Biochemist: An aspartate in a loop of the target, a probable molybdenum cofactor guanylyltransferase, faces this nanobody's CDR3. We number each chain sequentially.

The target: MSQEVIYGLVLAGGKSTRMGTDKGSIVYHELPQREHLYHLLEKVCDKTFLSVRSEQVNELPSGVNFILDNNEFRGPYNGILSAHKKYPHVAWLVLACDLPLMDLKGIQQLIKERNSNKVATAFAGKESRLPEPLCAIWEVEGLKQSIAHLINGTSTCPRKFLINSDVQLVFPEEEQILLNANSKEEYQEAILKLT

The starting nanobody: DVQLVESGGGSVQAGGSLRLSCAASGKTDGLKSMGWFRQAPGKEREGVAAGNRVLETTYYADSVKGRFTVSLDNAENTVYLQMNSLKPEDTALYYCAAGRLPIYTGIPEERFQYWGQGTQVTVSS

Predicted structure:
Amino acid sequence: MSQEVIYGLVLAGGKSTRMGTDKGSIVYHELPQREHLYHLLEKVCDKTFLSVRSEQVNELPSGVNFILDNNEFRGPYNGILSAHKKYPHVAWLVLACDLPLMDLKGIQQLIKERNSNKVATAFAGKESRLPEPLCAIWEVEGLKQSIAHLINGTSTCPRKFLINSDVQLVFPEEEQILLNANSKEEYQEAILKLT
Amino acid sequence: DVQLVESGGGSVQAGGSLRLSCAASGKTDGLKSMGWFRQAPGKEREGVAAGNRVLETTYYADSVKGRFTVSLDNAENTVYLQMNSLKPEDTALYYCAAGRLPIYTGIPEERFQYWGQGTQVTVSS
Repeated sequence: MSQEVIYGLVLAGGKSTRMGTDKGSIVYHELPQREHLYHLLEKVCDKTFLSVRSEQVNELPSGVNFILDNNEFRGPYNGILSAHKKYPHVAWLVLACDLPLMDLKGIQQLIKERNSNKVATAFAGKESRLPEPLCAIWEVEGLKQSIAHLINGTSTCPRKFLINSDVQLVFPEEEQILLNANSKEEYQEAILKLT
Repeated sequence: DVQLVESGGGSVQAGGSLRLSCAASGKTDGLKSMGWFRQAPGKEREGVAAGNRVLETTYYADSVKGRFTVSLDNAENTVYLQMNSLKPEDTALYYCAAGRLPIYTGIPEERFQYWGQGTQVTVSS
């Protein structure tokens, strides 16, 4: 596997939200969000996986690739680093499910602006200029450094790690693709923008 | 299960132009890459120009940059190669190729699973 290979990862293993259900099971388009994003990534990545908890497996359609998170790490690192441990020689294009407006054009931009010599290539809003760790291509070296920081007791999360690292920032052409939906109000806002 | 048919080859004087085309038929859903390779007598086959159908990006061998243009018509499952400022060194059998794996950098032959019969391009000095 070379630096050219990109695997897709949809973080679908999140637990309850303010919305009262798993974010990946919410339907904004035609399919549950986790499946919608999975199919977007399949178009551009060598291979694509859902990151899921073991109790979610029976809910998945046949033919969908998945990686069980191993509960070794806290928060989103659990999904990301479980994927890295299973396939340690590929870059990971990571998408969280709370991005209802994410589309193919945004994913295309992220890949086109990839800098494989940096720890990650991440979307950022123009005002904040802060990297979005769950809307990013994570390079092998960045994932190795993340593990090293966690092992040596450094308190960090994916966002803090990227802020303190050499990251390629990408400012999306349509910034609304970064809109998160984590509440009923944000769900309704997202639905209105999709009409 | 994918058939590739090239056309547009021929003979031309140095400095001239040719346009190659290649249409894919059969189970073309899921093709992610299309492009052109060439092989001169006694040499290894080399990538010339190719495109990623989904990213809409194109890639070129250094020897043809600025002279050749690859373009993809995804609706017709067709790839074109416009060859300008042709040199005798461009003389080769040109193969159309298609693959179900994406290309992100370069024109790696291992990402293309389907191949045409080839069309001859001859450039005389």

What surrounds that aspartate?

Structural biologist: It is Asp46, just beyond the target's helix bearing Glu42 to Val44. The site also includes the target's N-terminus and its helix bearing Gln108, Ile111 and Lys112. The structures and binding outcomes we discuss are computed by a model, not measured.

Biochemist: The first trial makes Arg53Ile/Pro102Ile in the nanobody. What do those residues touch?

Structural biologist: Arg53 in CDR2 has no lasting contact, while Pro102 in CDR3 rests against the target's Asp46. The pair comes out ahead in the prediction and is kept. Ile53 stays unengaged, but Ile102 meets the target's Val44 and Cys45 and hydrogen-bonds to Asp46 through its backbone. Replacing proline frees a backbone NH, which may help, though neither substitution is tested alone.

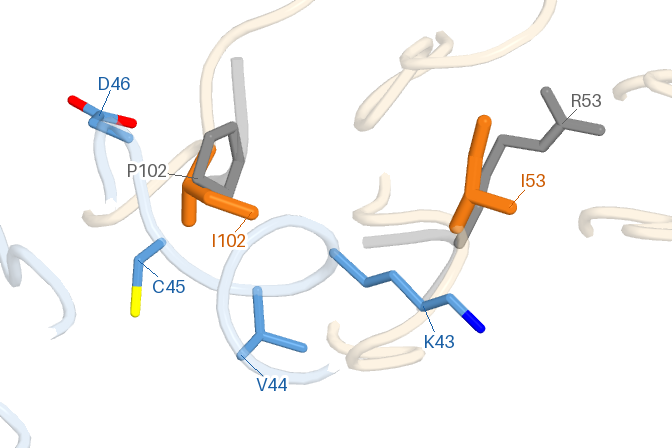
Arg53Ile/Pro102Ile near target Lys43 to Asp46, with old side chains gray, new ones orange and target residues blue. The close-ups each come from a single predicted structure, whose polar contacts are dashed; the text follows the consensus of the predictions, so the two can differ.

Biochemist: What about Lys32Arg/Ile102Ala?

Structural biologist: Lys32 in CDR1 hydrogen-bonds to the target backbone at Glu42, Cys45 and Asp46, beside Ile102's contacts. This variant comes out far behind in the prediction, with no reliable placement. Arginine may fit that backbone poorly, or alanine may be too small.

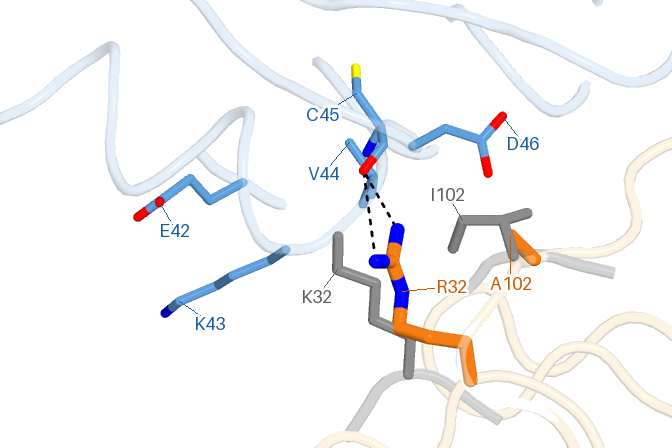
Lys32Arg/Ile102Ala beside target Glu42 to Asp46.

Biochemist: And Val54His/Ile107Val?

Structural biologist: Val54 in CDR2 touches the target's Lys43, Val44 and Leu104, with a backbone hydrogen bond to Gln108; Ile107 in CDR3 has no regular partner. The prediction puts this pair ahead, so both carry forward. His54 retains only Lys43 and the Gln108 bond, and Val107 remains unengaged. The contacts don't explain the gain.

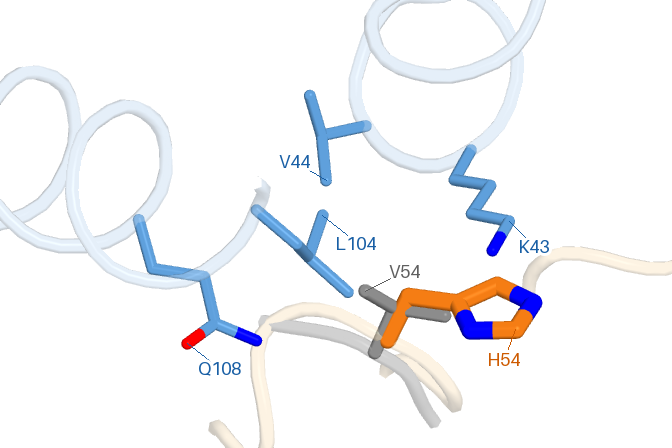
Val54His with target Lys43, Val44, Leu104 and Gln108.

Biochemist: How does Ile102Val fare?

Structural biologist: Ile102 lies against the target's Val44 and Cys45, its backbone bonded to Asp46. Valine comes out ahead in the prediction and joins the best design so far. It preserves those contacts, and the nanobody's Thr57 regains its starting contact with the target's Lys112. Perhaps the shorter branched side chain lets the loops settle more comfortably.

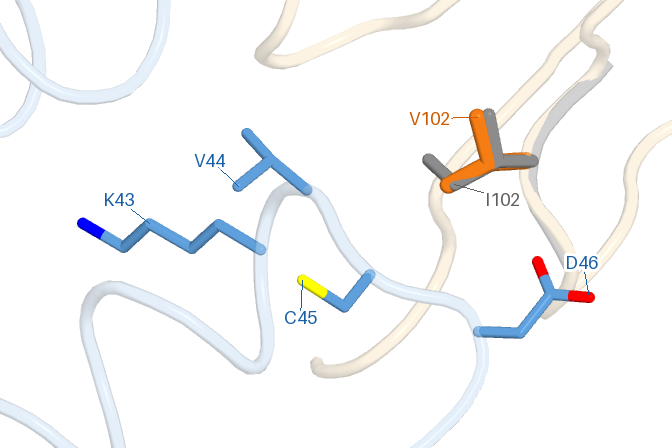
Ile102Val beside target Lys43 to Asp46.

Biochemist: Then Thr57Trp/Val102Asp?

Structural biologist: Thr57 in CDR2 leans on the target's Lys112, and Val102 on Val44 and Cys45. The variant falls far behind in the prediction, and no dependable complex emerges. A carboxylate near the target's Asp46 could be repelled, though tryptophan's bulk could also be responsible.

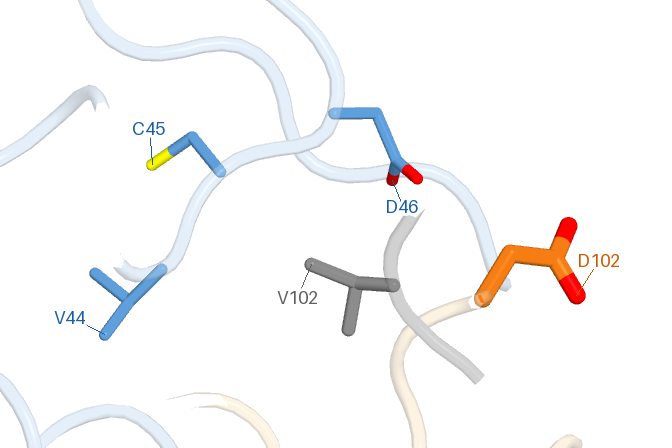
Val102Asp with target Val44, Cys45 and Asp46.

Biochemist: What happens with Leu55Met?

Structural biologist: Leu55 in CDR2 nestles against the target's Val44, Gln108 and Ile111, and its backbone hydrogen-bonds to Lys112. Methionine comes out far behind in the prediction. It still reaches Val44 and Ile111 but loses Gln108 and the bond, while the nanobody's Thr57 leaves Lys112. Leucine's branched shape seems to matter beyond its hydrophobicity.

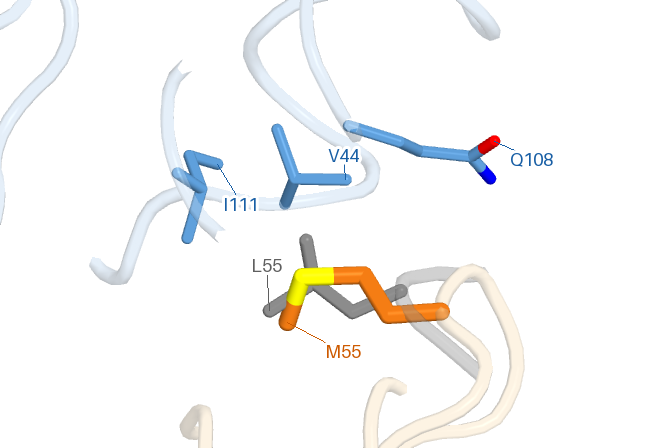
Leu55Met with target Val44, Gln108 and Ile111.

Biochemist: And its neighbours, Glu56Trp/Thr57Gly?

Structural biologist: Glu56 only grazes the target's Gln108, while Thr57 contacts Lys112. In the prediction, this pair lands behind the best design so far. Trp56 takes up the Lys112 contact and Gly57 has none. The ring may be a poor replacement, or glycine may loosen the loop.

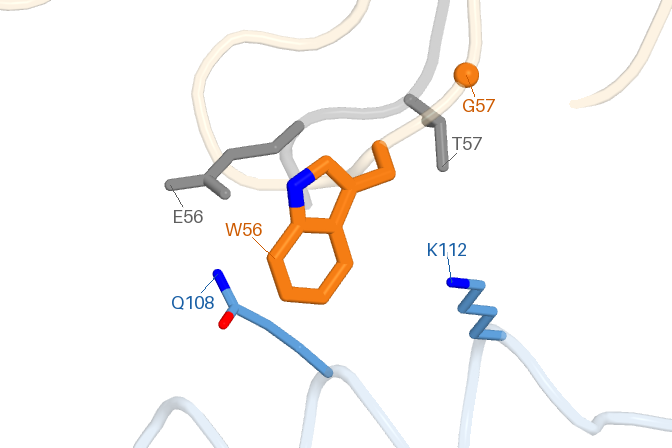
Glu56Trp/Thr57Gly with target Gln108 and Lys112.

Biochemist: What does Lys32Arg/Leu55Thr do?

Structural biologist: Lys32 engages the target backbone around Cys45, and Leu55 covers the target's Val44 and Ile111. The result is far behind in the prediction, without a trustworthy binding mode. Threonine is probably too short and polar for that patch. Arg32 has now appeared twice in heavy losses, but never alone.

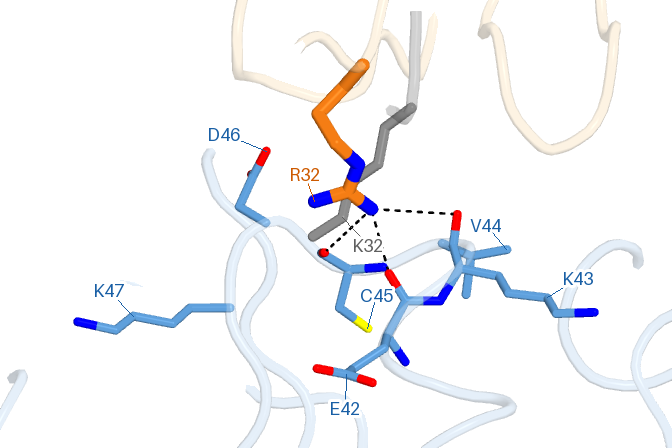
Lys32Arg beside target Glu42 to Lys47.

Biochemist: In CDR3, what about Tyr104Asn/Thr105Gln?

Structural biologist: Tyr104 lies along the target's Gln3 to Ile6 and against Asp46, hydrogen-bonding to Gln3, Asp46 and the Ile6 backbone. Thr105's backbone also bonds to Gln3. The prediction places the pair far behind. The nanobody shifts, Asn104 merely brushes the target's Glu4, Gln105 finds no stable partner, and Thr57 loses Lys112. Removing the ring plausibly contributes.

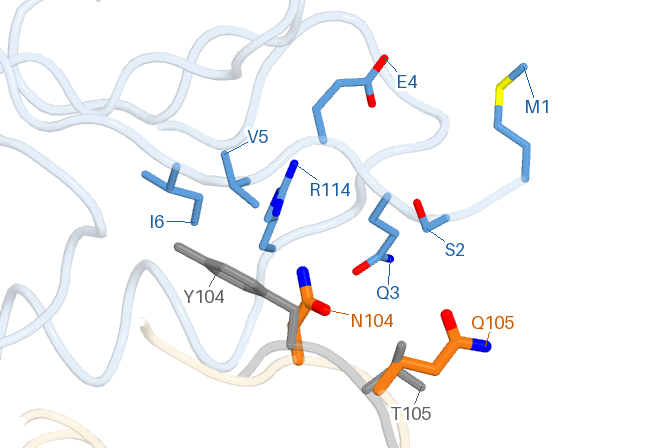
Tyr104Asn/Thr105Gln with target Met1 to Ile6 and Arg114.

Biochemist: And Tyr104Arg alone?

Structural biologist: It replaces that ring between the target's N-terminus and Asp46, and comes out far behind in the prediction. Arg104 forms a salt bridge with Asp46 and touches Glu4 and Ile6, but loses Gln3 and Val5. The nanobody's Thr57, Leu101 and Val102 also shed contacts. Complementary charge apparently cannot replace tyrosine's fit.

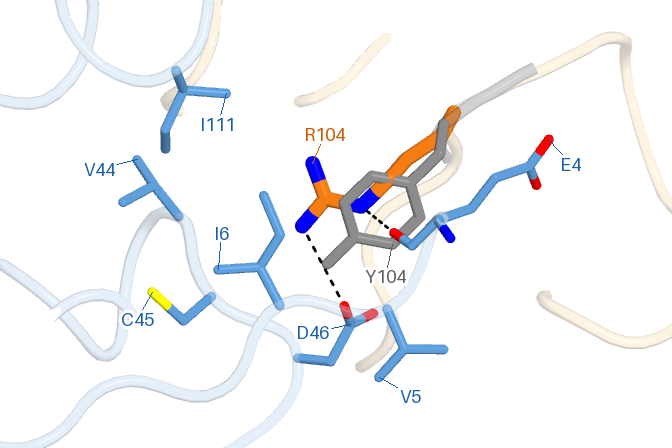
Tyr104Arg with target Glu4 to Ile6, Val44 to Asp46 and Ile111.

Biochemist: How about Leu55Gly/Leu101Val?

Structural biologist: Leu55 sits on the target's Val44 and Ile111, and Leu101 in CDR3 on Asp46. This trial ends far behind in the prediction, with the nanobody's position uncertain. Glycine would leave the hydrophobic patch bare, although valine's share is unknown.

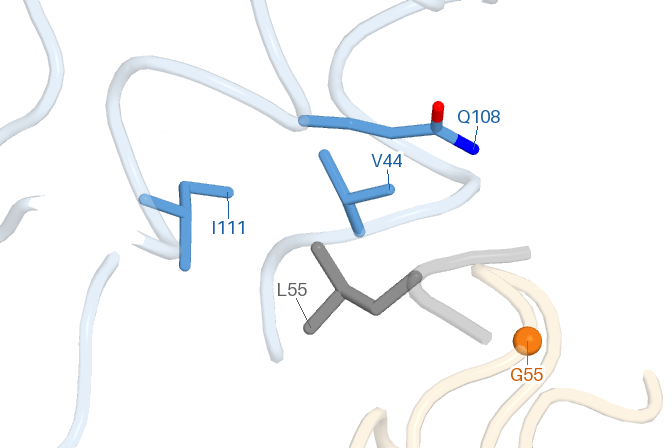
Leu55Gly, laid onto the earlier design's pose, with target Val44, Gln108 and Ile111.

Biochemist: And Leu101Ala/Thr105Val?

Structural biologist: Leu101 flanks the target's Asp46, and Thr105's backbone bonds to Gln3. Together the substitutions come out behind in the prediction. Val105 keeps that bond and adds the target's Met1, but Ala101 hardly reaches Asp46, and the nanobody's Tyr104 no longer presses against it. Thinner cover around the aspartate may be the cost.

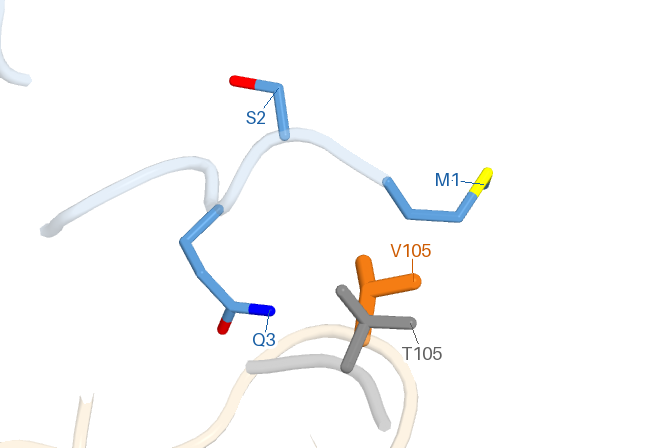
Thr105Val with target Met1, Ser2 and Gln3.

Biochemist: What of Leu55Ser/Leu101Asp?

Structural biologist: These leucines cover the target's Val44 and Ile111, and its Asp46, respectively. The prediction leaves the variant far behind, with no convincing docked arrangement. Serine offers little nonpolar surface, and Asp101 would bring like charges together; either could be costly.

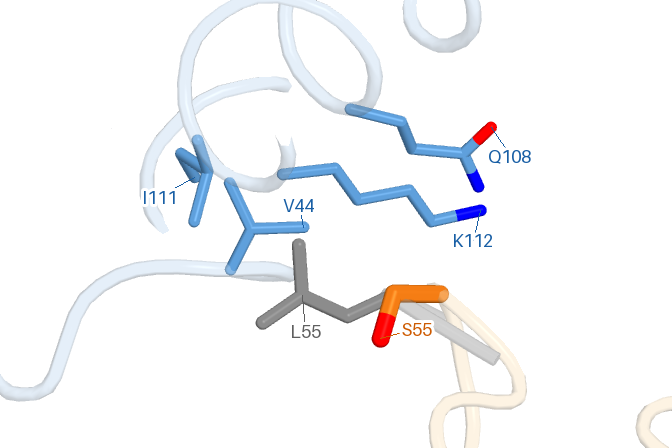
Leu55Ser, laid onto the earlier design's pose, with target Val44, Gln108, Ile111 and Lys112.

Biochemist: And Leu101Thr/Tyr104Glu?

Structural biologist: Both original residues contact the target's Asp46, and Tyr104 also lines its N-terminus. The pair comes out far behind in the prediction and cannot be placed reliably. Glutamate would probably be unwelcome near the target's Glu4 and Asp46, though threonine may contribute.

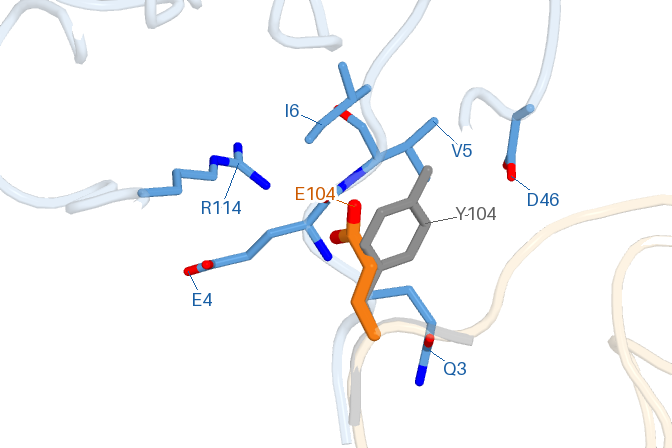
Tyr104Glu, laid onto the earlier design's pose, with target Gln3 to Ile6, Asp46 and Arg114.

Biochemist: What about Lys32Glu/Tyr104Lys?

Structural biologist: Lys32 donates hydrogen bonds to the target's backbone carbonyls, while Tyr104 bridges its Ile6 and Asp46. Again the variant is far behind in the prediction, with no settled orientation. Glutamate cannot donate those bonds and lysine lacks the ring, so both are suspect.

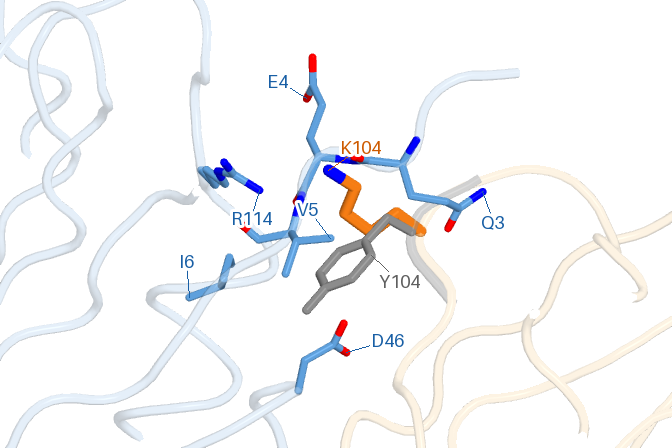
Tyr104Lys, laid onto the earlier design's pose, with target Gln3 to Ile6, Asp46 and Arg114.

Biochemist: And Tyr104Ile?

Structural biologist: Tyrosine spans the target's Gln3 to Ile6 and Asp46. Isoleucine comes out behind in the prediction, though less severely than arginine. It touches only the target's Glu4 and Val5, without hydrogen bonds. Nonpolar bulk seems to do part of tyrosine's job.

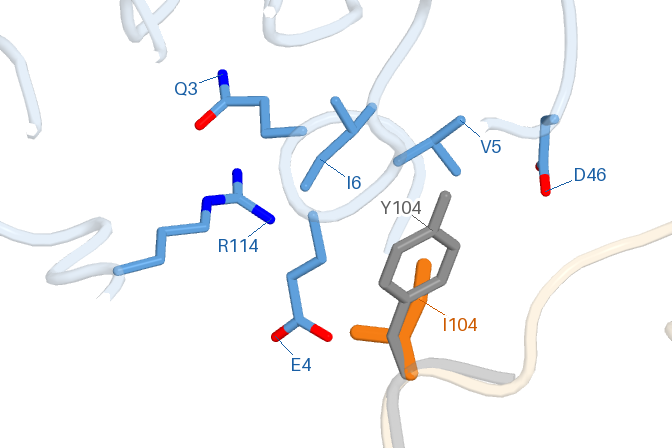
Tyr104Ile with target Gln3 to Ile6, Asp46 and Arg114.

Biochemist: Which design is best overall?

Structural biologist: The one carrying Arg53Ile/Val54His/Pro102Val/Ile107Val. It comes out far ahead of the start in the prediction, with a confidently modelled interface.

Its sequence: DVQLVESGGGSVQAGGSLRLSCAASGKTDGLKSMGWFRQAPGKEREGVAAGNIHLETTYYADSVKGRFTVSLDNAENTVYLQMNSLKPEDTALYYCAAGRLVIYTGVPEERFQYWGQGTQVTVSS

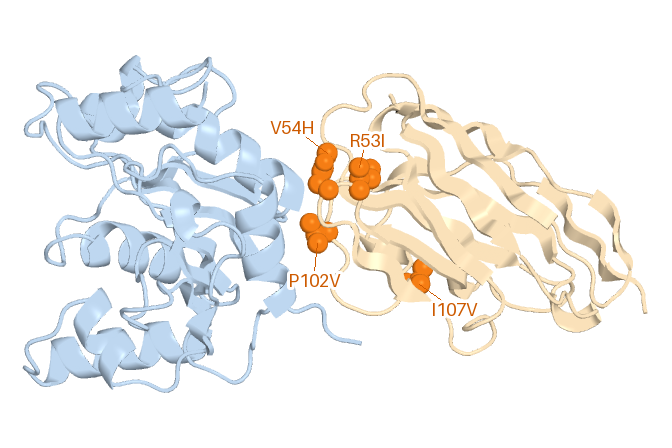
The final complex, target pale blue and nanobody pale orange, with side chains that differ from the start as orange spheres.

Biochemist: So what does this target want from a binder?

Structural biologist: The predictions favor surrounding its Asp46 and the adjacent backbone. On the nanobody, that means tyrosine at 104, offering a ring and hydrogen bonds, and compact, branched valine at 102 with a free backbone NH. Lys32, Leu101 and Arg111, which forms a salt bridge with Asp46, complete that arrangement, although none is varied alone. Against the target's Val44 and Ile111, the predictions favor leucine at 55, flanked by His54 and Thr57.

They disfavor methionine at 55 and arginine or isoleucine at 104. Paired substitutions also suggest, less firmly, avoiding small residues at 55, arginine at 32, and acidic side chains near the target's Asp46.